Design review of a nanobody against an EthD domain-containing protein

The target was a bacterial EthD domain-containing protein, possibly a single domain of it. Its site combined a helical surface, a neighbouring strand and adjoining loops.

Target sequence: MMVKLVAIYRKPEDIDAFDKHYFEVHGPLAEKMPGLIKMEVSKIYGTPMGESDLHLMAEMYFESKEALTEALSSSEGRAAGKDLRGFAGPIVSMHFAEVV

Starting nanobody (VHH) sequence: EVQLVESGGGVVQPGRSLRLSCAASGFTFSDHRMHWVRQAPGKGLEWIGNINPAGTTYYNPSLKSLVTISRDDSTNTLYLQMNSLRAEDTAIYYCARLIFLFLGGPPINGGGNYWGKGTLVTVSS

This is the structural model for those sequences.
Amino acid sequence: MMVKLVAIYRKPEDIDAFDKHYFEVHGPLAEKMPGLIKMEVSKIYGTPMGESDLHLMAEMYFESKEALTEALSSSEGRAAGKDLRGFAGPIVSMHFAEVV
Amino acid sequence: EVQLVESGGGVVQPGRSLRLSCAASGFTFSDHRMHWVRQAPGKGLEWIGNINPAGTTYYNPSLKSLVTISRDDSTNTLYLQMNSLRAEDTAIYYCARLIFLFLGGPPINGGGNYWGKGTLVTVSS
């Protein structure tokens, strides 16, 4: 069953700096993970009740829970994780999800 | 500079097969995941599938039985084989090197994403 690694980011203090690093540095690192099928990124623009405290959501697709675990344990996954903690550690939440 | 040039499009009859090619230059082709994406008249972009550096392919489930993606790293060429073509397969077919799969807008270069100009396939009797 296909699964996703979902990263959700709260609004950073400097949105332009965050976006520049995310798209120019972090995204390319994450794209190299073994077993990654595709990566979809969405900018969050609100809620039904008004503004959102969130900025961006990334969905990284894998064939199985096992493939996702192997990707995170790989040298490429560890490099992406290290970069993530450096620029977005305080504002990111990470989630595993099944595609049903 | 990164360049992707699709070829092999044209008019074909329903039920026939067609192979598209994409010539890649300006980067180390063998190091990159490569995508095929299409856009039917009046529709948004539809992801067809990709092939990674190891040669593993992933497909849009709705198209999986109709298409095969392959690569030849010695000639820097990406291929899309399409079988049993139908009128709804009429579209512009794009070769792309993508970091991010953006299907909600036009195929625009940027952010590590590079698109070819596309090749038109028309399936018509």

All structures and binding outcomes here were computed, not measured. Numbering is sequential along each chain and follows no antibody scheme.

In the starting binder, R33 in CDR1 formed a salt bridge with target E31 and hydrogen-bonded to the backbone of target E31 and L36. Framework W47 and CDR2 residues N50 and Y58 gathered around target I37. In CDR3, I99 lay against the helix, F100 spanned helix and strand, and L101 ran along the strand. Each round altered the template, meaning the best design so far.

Round 1. With Y to Q at position 58 and L to I at position 101, predicted binding fell sharply. Binder Y58 had rested on target I37 and E63, and L101 on target K38 and E40. Glutamine removed an aromatic face and isoleucine moved a branch toward the backbone, but the variant could not be placed reliably, and neither change could be singled out.

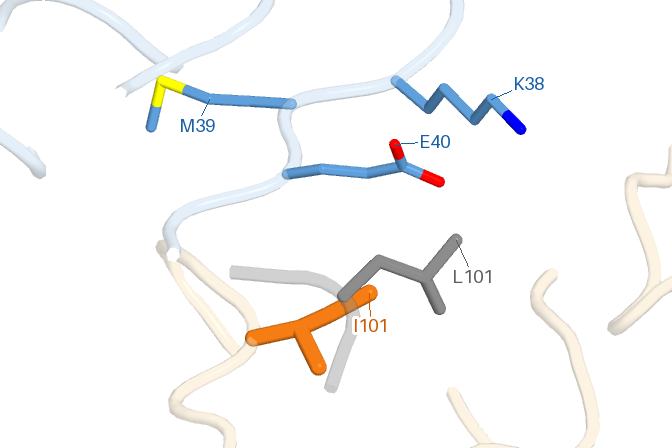
L to I at position 101, with the old side chain gray, the new one orange and target K38, M39 and E40 blue. Only one of the repeated predictions is pictured each time, with dashes for its possible hydrogen bonds; the text counts only contacts that most of the models share.

Round 2. Combining I to S at position 99 with L to V at position 101 severely compromised predicted affinity. Binder I99 had covered target P28 and E31, which a small polar serine would probably do poorly. Valine also shortened the side chain beside the strand. No dependable complex emerged to distinguish their effects.

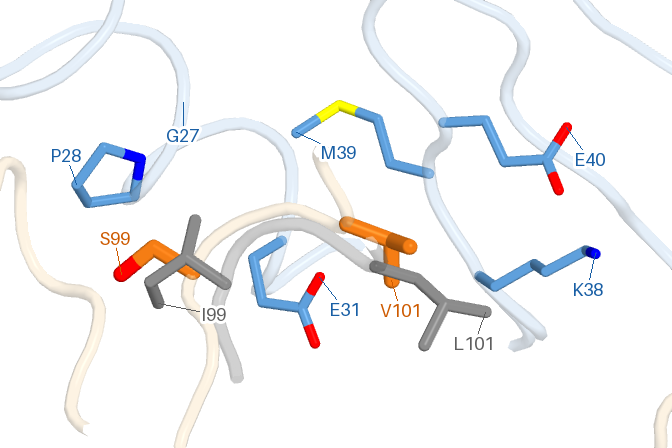
I to S at position 99 and L to V at position 101, with target P28, E31 and K38 to E40.

Round 3. The verdict on Y to M at position 58 with L to N at position 101 was much worse expected binding. Methionine replaced the ring against target I37 with a flexible chain, and asparagine put a polar amide where leucine had met target K38 and E40. Either could have weakened packing, though the new arrangement was too uncertain to tell.

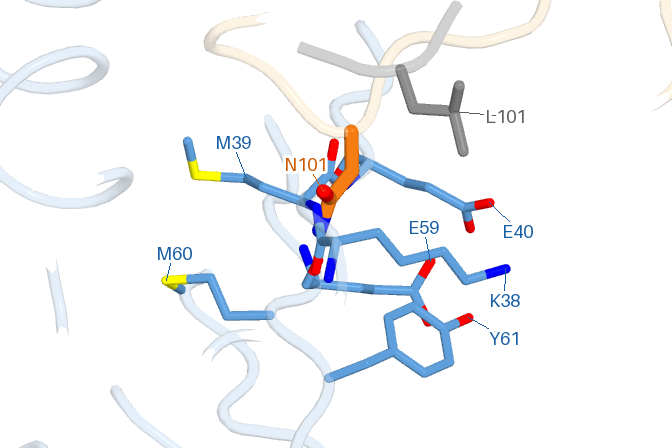
L to N at position 101, overlaid on the template's pose, with target K38 to E40 and E59 to Y61.

Round 4. Against the template, R to I at position 33 with F to T at position 102 greatly lowered predicted affinity. Isoleucine could supply neither arginine's charge for target E31 nor its side-chain hydrogen bonds. Binder F102 had only grazed target F23 and V41, making the arginine the likelier loss, although the pair gave no trustworthy structure.

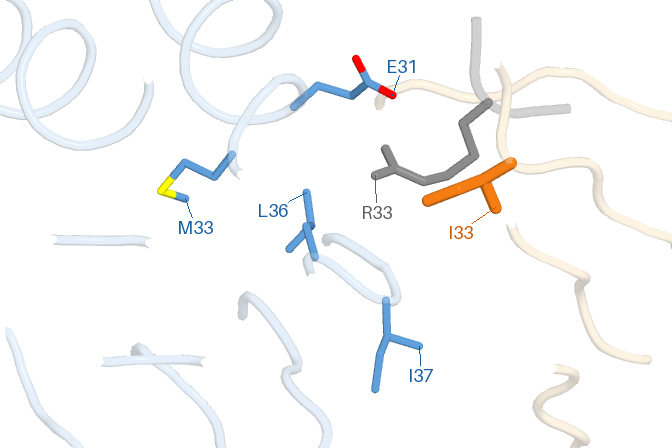
R to I at position 33, with target E31, M33, L36 and I37.

Round 5. The computed affinity from I to R at position 99 with G to R at position 111 trailed the template's by far. Binder I99 had lain on target P28 and E31, while G111 in CDR3 had just brushed target F23. Long, charged side chains may have suited this partly nonpolar surface poorly, but their placement remained unresolved.

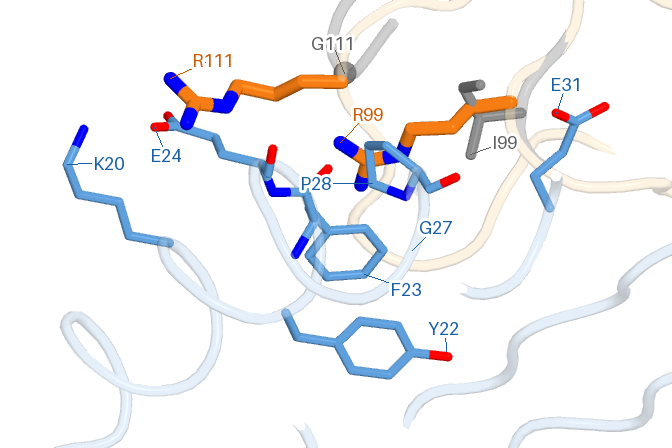
I to R at position 99 and G to R at position 111, overlaid on the template's pose, with target F23, E24, P28 and E31.

Round 6. When F to W at position 100 was applied, predicted binding went down. Phenylalanine had touched target Y22, F23, G27, M39 and V41. Tryptophan kept F23, M39 and V41 but lost Y22 and G27, suggesting that the larger ring fitted less well between helix and strand.

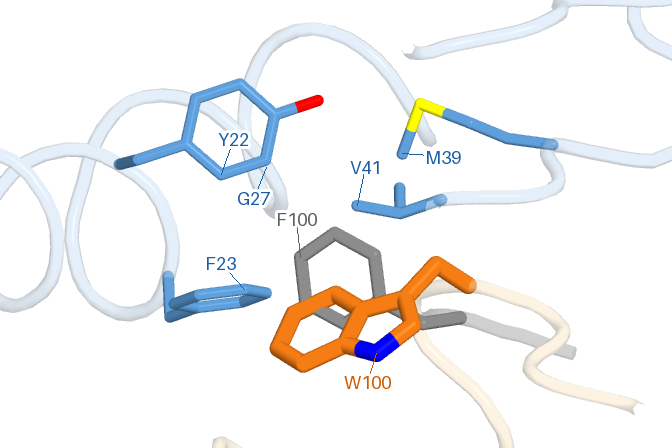
F to W at position 100, with target Y22, F23, G27, M39 and V41.

Round 7. The substitution L to V at position 101 boosted predicted affinity and entered the template. Valine kept the backbone-to-backbone hydrogen bond with target M39 and the packing on K38, though not on E40 in this model. The contacts did not explain the gain, but valine's compact shape and preference for extended backbone may have suited the strand. In hindsight, serine at position 99 became the likelier problem in round 2.

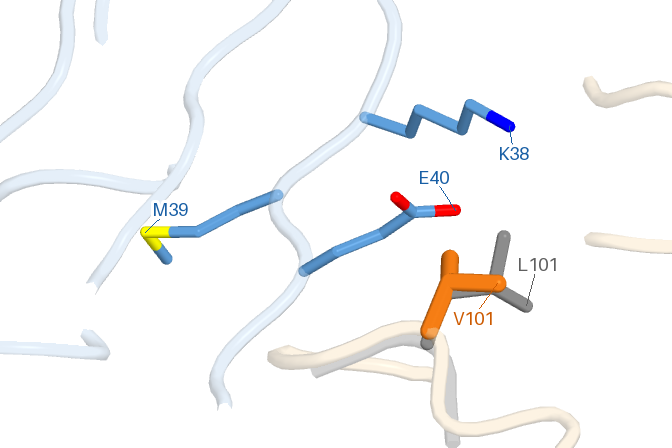
L to V at position 101, with target K38, M39 and E40.

Round 8. For R to Y at position 33, the prediction was much worse binding. No reliable binding geometry was found. Tyrosine lacked the positive charge that had paired with target E31, and its hydroxyl was probably a poor replacement for arginine's hydrogen bonds to the backbone of target E31 and L36.

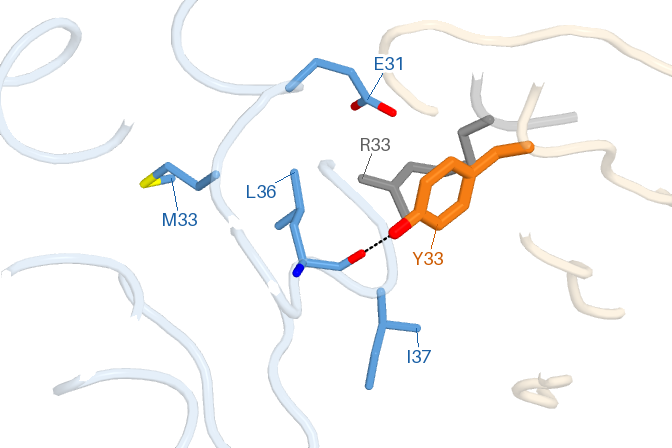
R to Y at position 33, with target E31, M33, L36 and I37.

Round 9. Relative to the template, Y to W at position 58 lowered modelled affinity steeply. Tryptophan stayed on target I37 but left E63. Elsewhere, binder V101 lost target K38 while binder F102 gained target F23. The bulkier ring may have shifted how the nanobody sat.

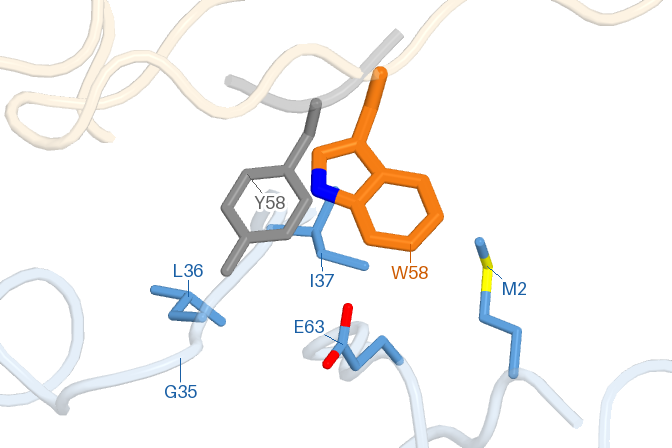
Y to W at position 58, with target M2, G35, L36, I37 and E63.

Round 10. The predicted affinity from D to S at position 31 with G to E at position 105 fell short of the template's. Neither position, in CDR1 and CDR3 respectively, held a lasting target contact before or after. Binder F102 gained packing on target F23, so the contacts left the decline unexplained.

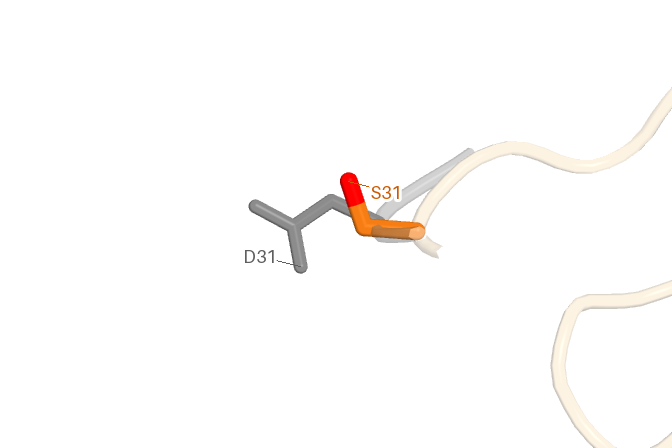
D to S at position 31, with no target residue near enough to draw.

Round 11. With H to Y at position 32 and G to Y at position 111, predicted binding went up, and both joined the template. Binder Y111 settled against target F23, which glycine had only skimmed, and binder F102 also closed onto that ring. This aromatic cluster plausibly outweighed the loss of contact between binder I99 and target G27, and between binder F100 and target Y22. Y32 in CDR1 made no consistent target contact, but an indirect contribution could not be excluded.

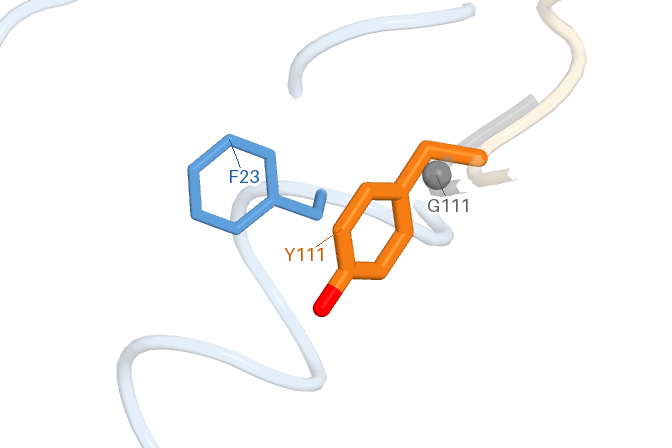
G to Y at position 111, with target F23.

Round 12. Pairing V to L at position 101 with Y to E at position 111 badly compromised computed affinity. In this template, V101 touched target K38 and E40. Leucine kept E40 and the M39 backbone bond but lost K38, while binder F100 regained target Y22. Glutamate still reached target F23, but a charged side chain was probably a poorer partner for that ring.

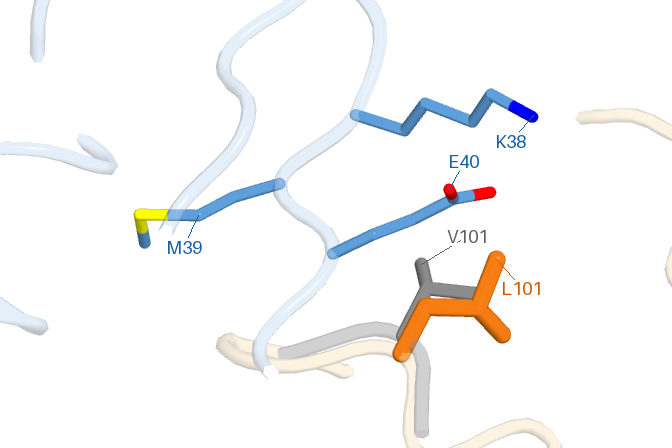
V to L at position 101, with target K38, M39 and E40.

Round 13. The verdict on D to S at position 31 with N to R at position 52 was worse expected binding. Unlike asparagine, R52 in CDR2 reached the target loop, touching G35 and hydrogen-bonding to the L36 backbone. Binder position 31 still had no steady partner. The added contacts did not account for the result.

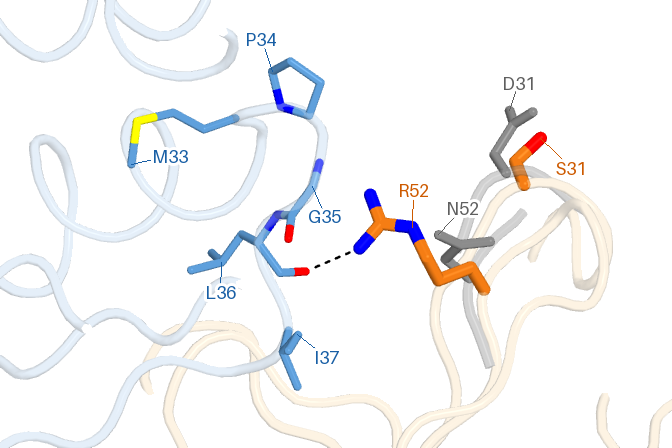
D to S at position 31 and N to R at position 52, with target M33 to I37.

Round 14. Against the template, N to R at position 52 with A to G at position 54 raised predicted affinity, and both were carried forward. R52 now hydrogen-bonded to the backbone of target M33 and L36, a natural role for a long donor facing loop carbonyls. Binder position 54 held no steady contact either way, but glycine may have let CDR2 position the arginine better. Keeping binder D31 could also have explained the contrast with round 13.

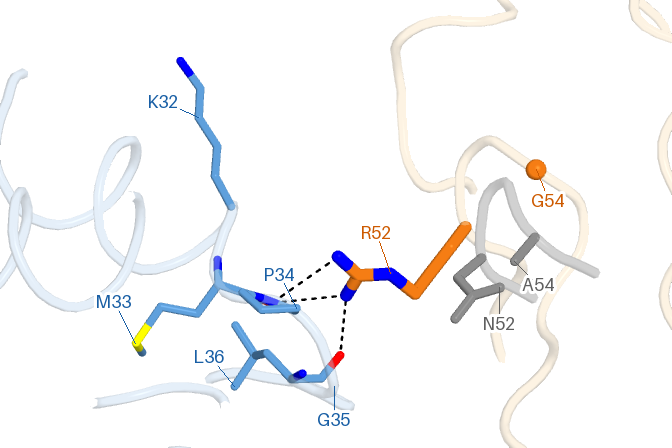
N to R at position 52 and A to G at position 54, with target K32 to L36.

Round 15. The modelled affinity from N to R at position 109 with Y to G at position 111 lagged far behind the template's. Glycine removed the ring that had met target F23, while arginine added charge at a CDR3 position with no regular target contact. Lost packing was a plausible cause, but the pair yielded no credible pose to check.

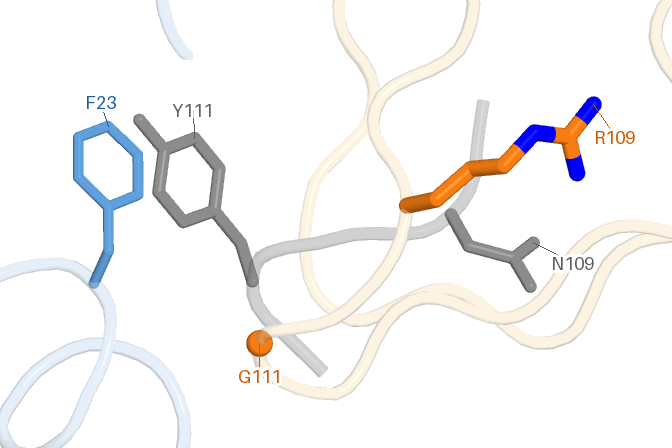
N to R at position 109 and Y to G at position 111, with target F23.

Round 16. When R to K at position 33 and F to I at position 100 were applied, predicted binding dropped sharply. Lysine kept the salt bridge to target E31 and the L36 backbone bond, but lost the E31 backbone bond. Isoleucine missed target Y22 and G27, which F100 reached in this template, and binder R52 let go of target M33. A new hydrogen bond from binder Y58 to target E63 and packing of binder V101 on target E40 apparently could not compensate.

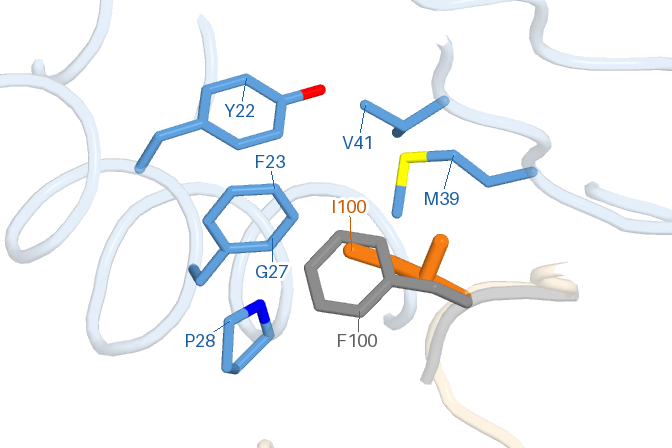
F to I at position 100, with target Y22, F23, G27, P28, M39 and V41.

Round 17. Together, R to L at position 52 and L to R at position 98 severely weakened predicted affinity. Leucine's side chain could not donate hydrogen bonds to target M33 and L36. Binder L98 in CDR3 had only marginally touched target E31, and any attraction of arginine to that acid did not rescue the pair. The bound arrangement was uncertain.

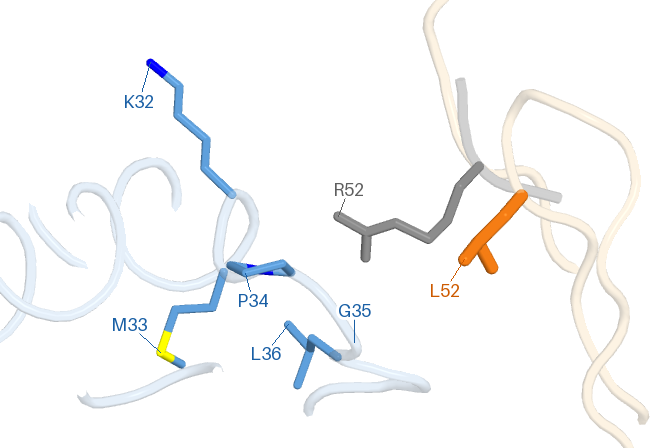
R to L at position 52, with target K32 to L36.

Round 18. For D to S at position 31 alone, the prediction was worse binding. Neither residue engaged the target steadily, yet binder R52 lost its bond to the target M33 backbone. Aspartate may have helped organise the binder's loops, and its removal may also have contributed in rounds 10 and 13.

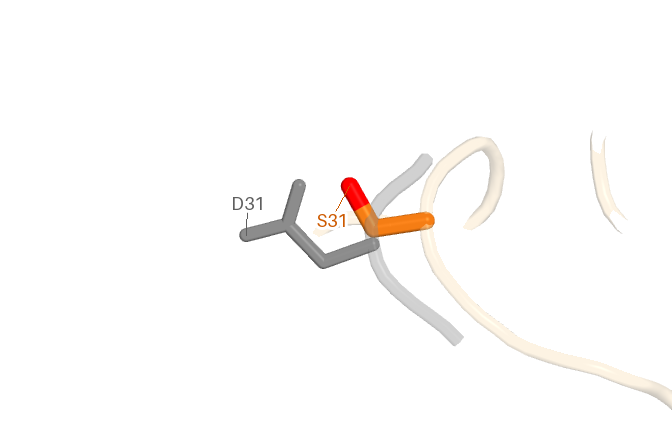
D to S at position 31, with no target residue within drawing range.

Round 19. Relative to the template, F to L at position 102 with Y to F at position 111 greatly lowered computed affinity. L102 contacted target V41 instead of F23, while F111 kept target F23 and added E24. Binder R33 and R52 lost their backbone bonds to target E31 and M33 respectively. Rearranging the aromatic cluster may thus have disturbed the polar contacts, though neither substitution was isolated.

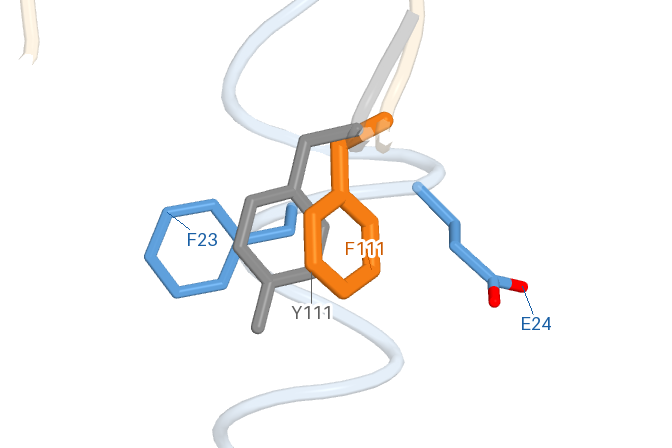
Y to F at position 111, with target F23 and E24.

The best design was the template from round 14, which differed from the start by Y32, R52, G54, V101 and Y111. It was predicted to bind far better than the starting nanobody, with a confidently modelled interface.

Final sequence: EVQLVESGGGVVQPGRSLRLSCAASGFTFSDYRMHWVRQAPGKGLEWIGNIRPGGTTYYNPSLKSLVTISRDDSTNTLYLQMNSLRAEDTAIYYCARLIFVFLGGPPINGYGNYWGKGTLVTVSS

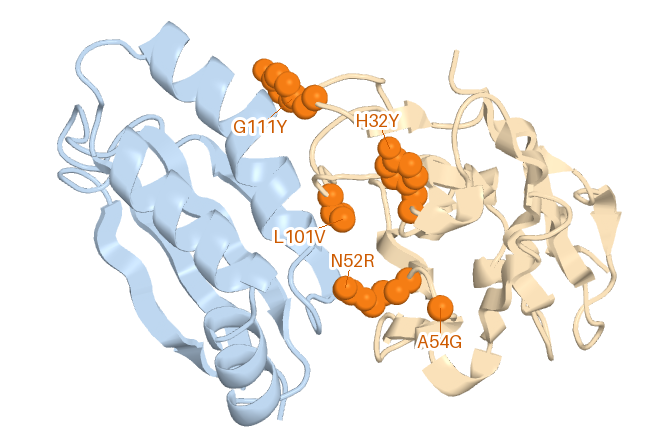
The final complex, with the target pale blue, the binder pale orange and side chains that differ from the start as orange spheres.

The predictions favoured a binder that met the target's E31 and following loop with hydrogen-bond donors: arginine at position 33, and arginine at 52 accompanied by G54. Around target I37, the favoured design retained W47 and Y58 for packing and N50 for a bond to the backbone. They also favoured nonpolar I99 on the helix, phenylalanine at 100 between helix and strand, compact valine at 101 beside the target M39 backbone, and aromatic F102 and Y111 against target F23, with Y111 introduced alongside Y32.

The clearest changes to avoid, each predicted to weaken binding alone, were tryptophan at 58 or 100, tyrosine at 33 and serine in place of D31, despite its lack of a steady target contact. Paired substitutions argued more tentatively against polar or charged residues at 99 and against removing the rings at 100, 102 and 111.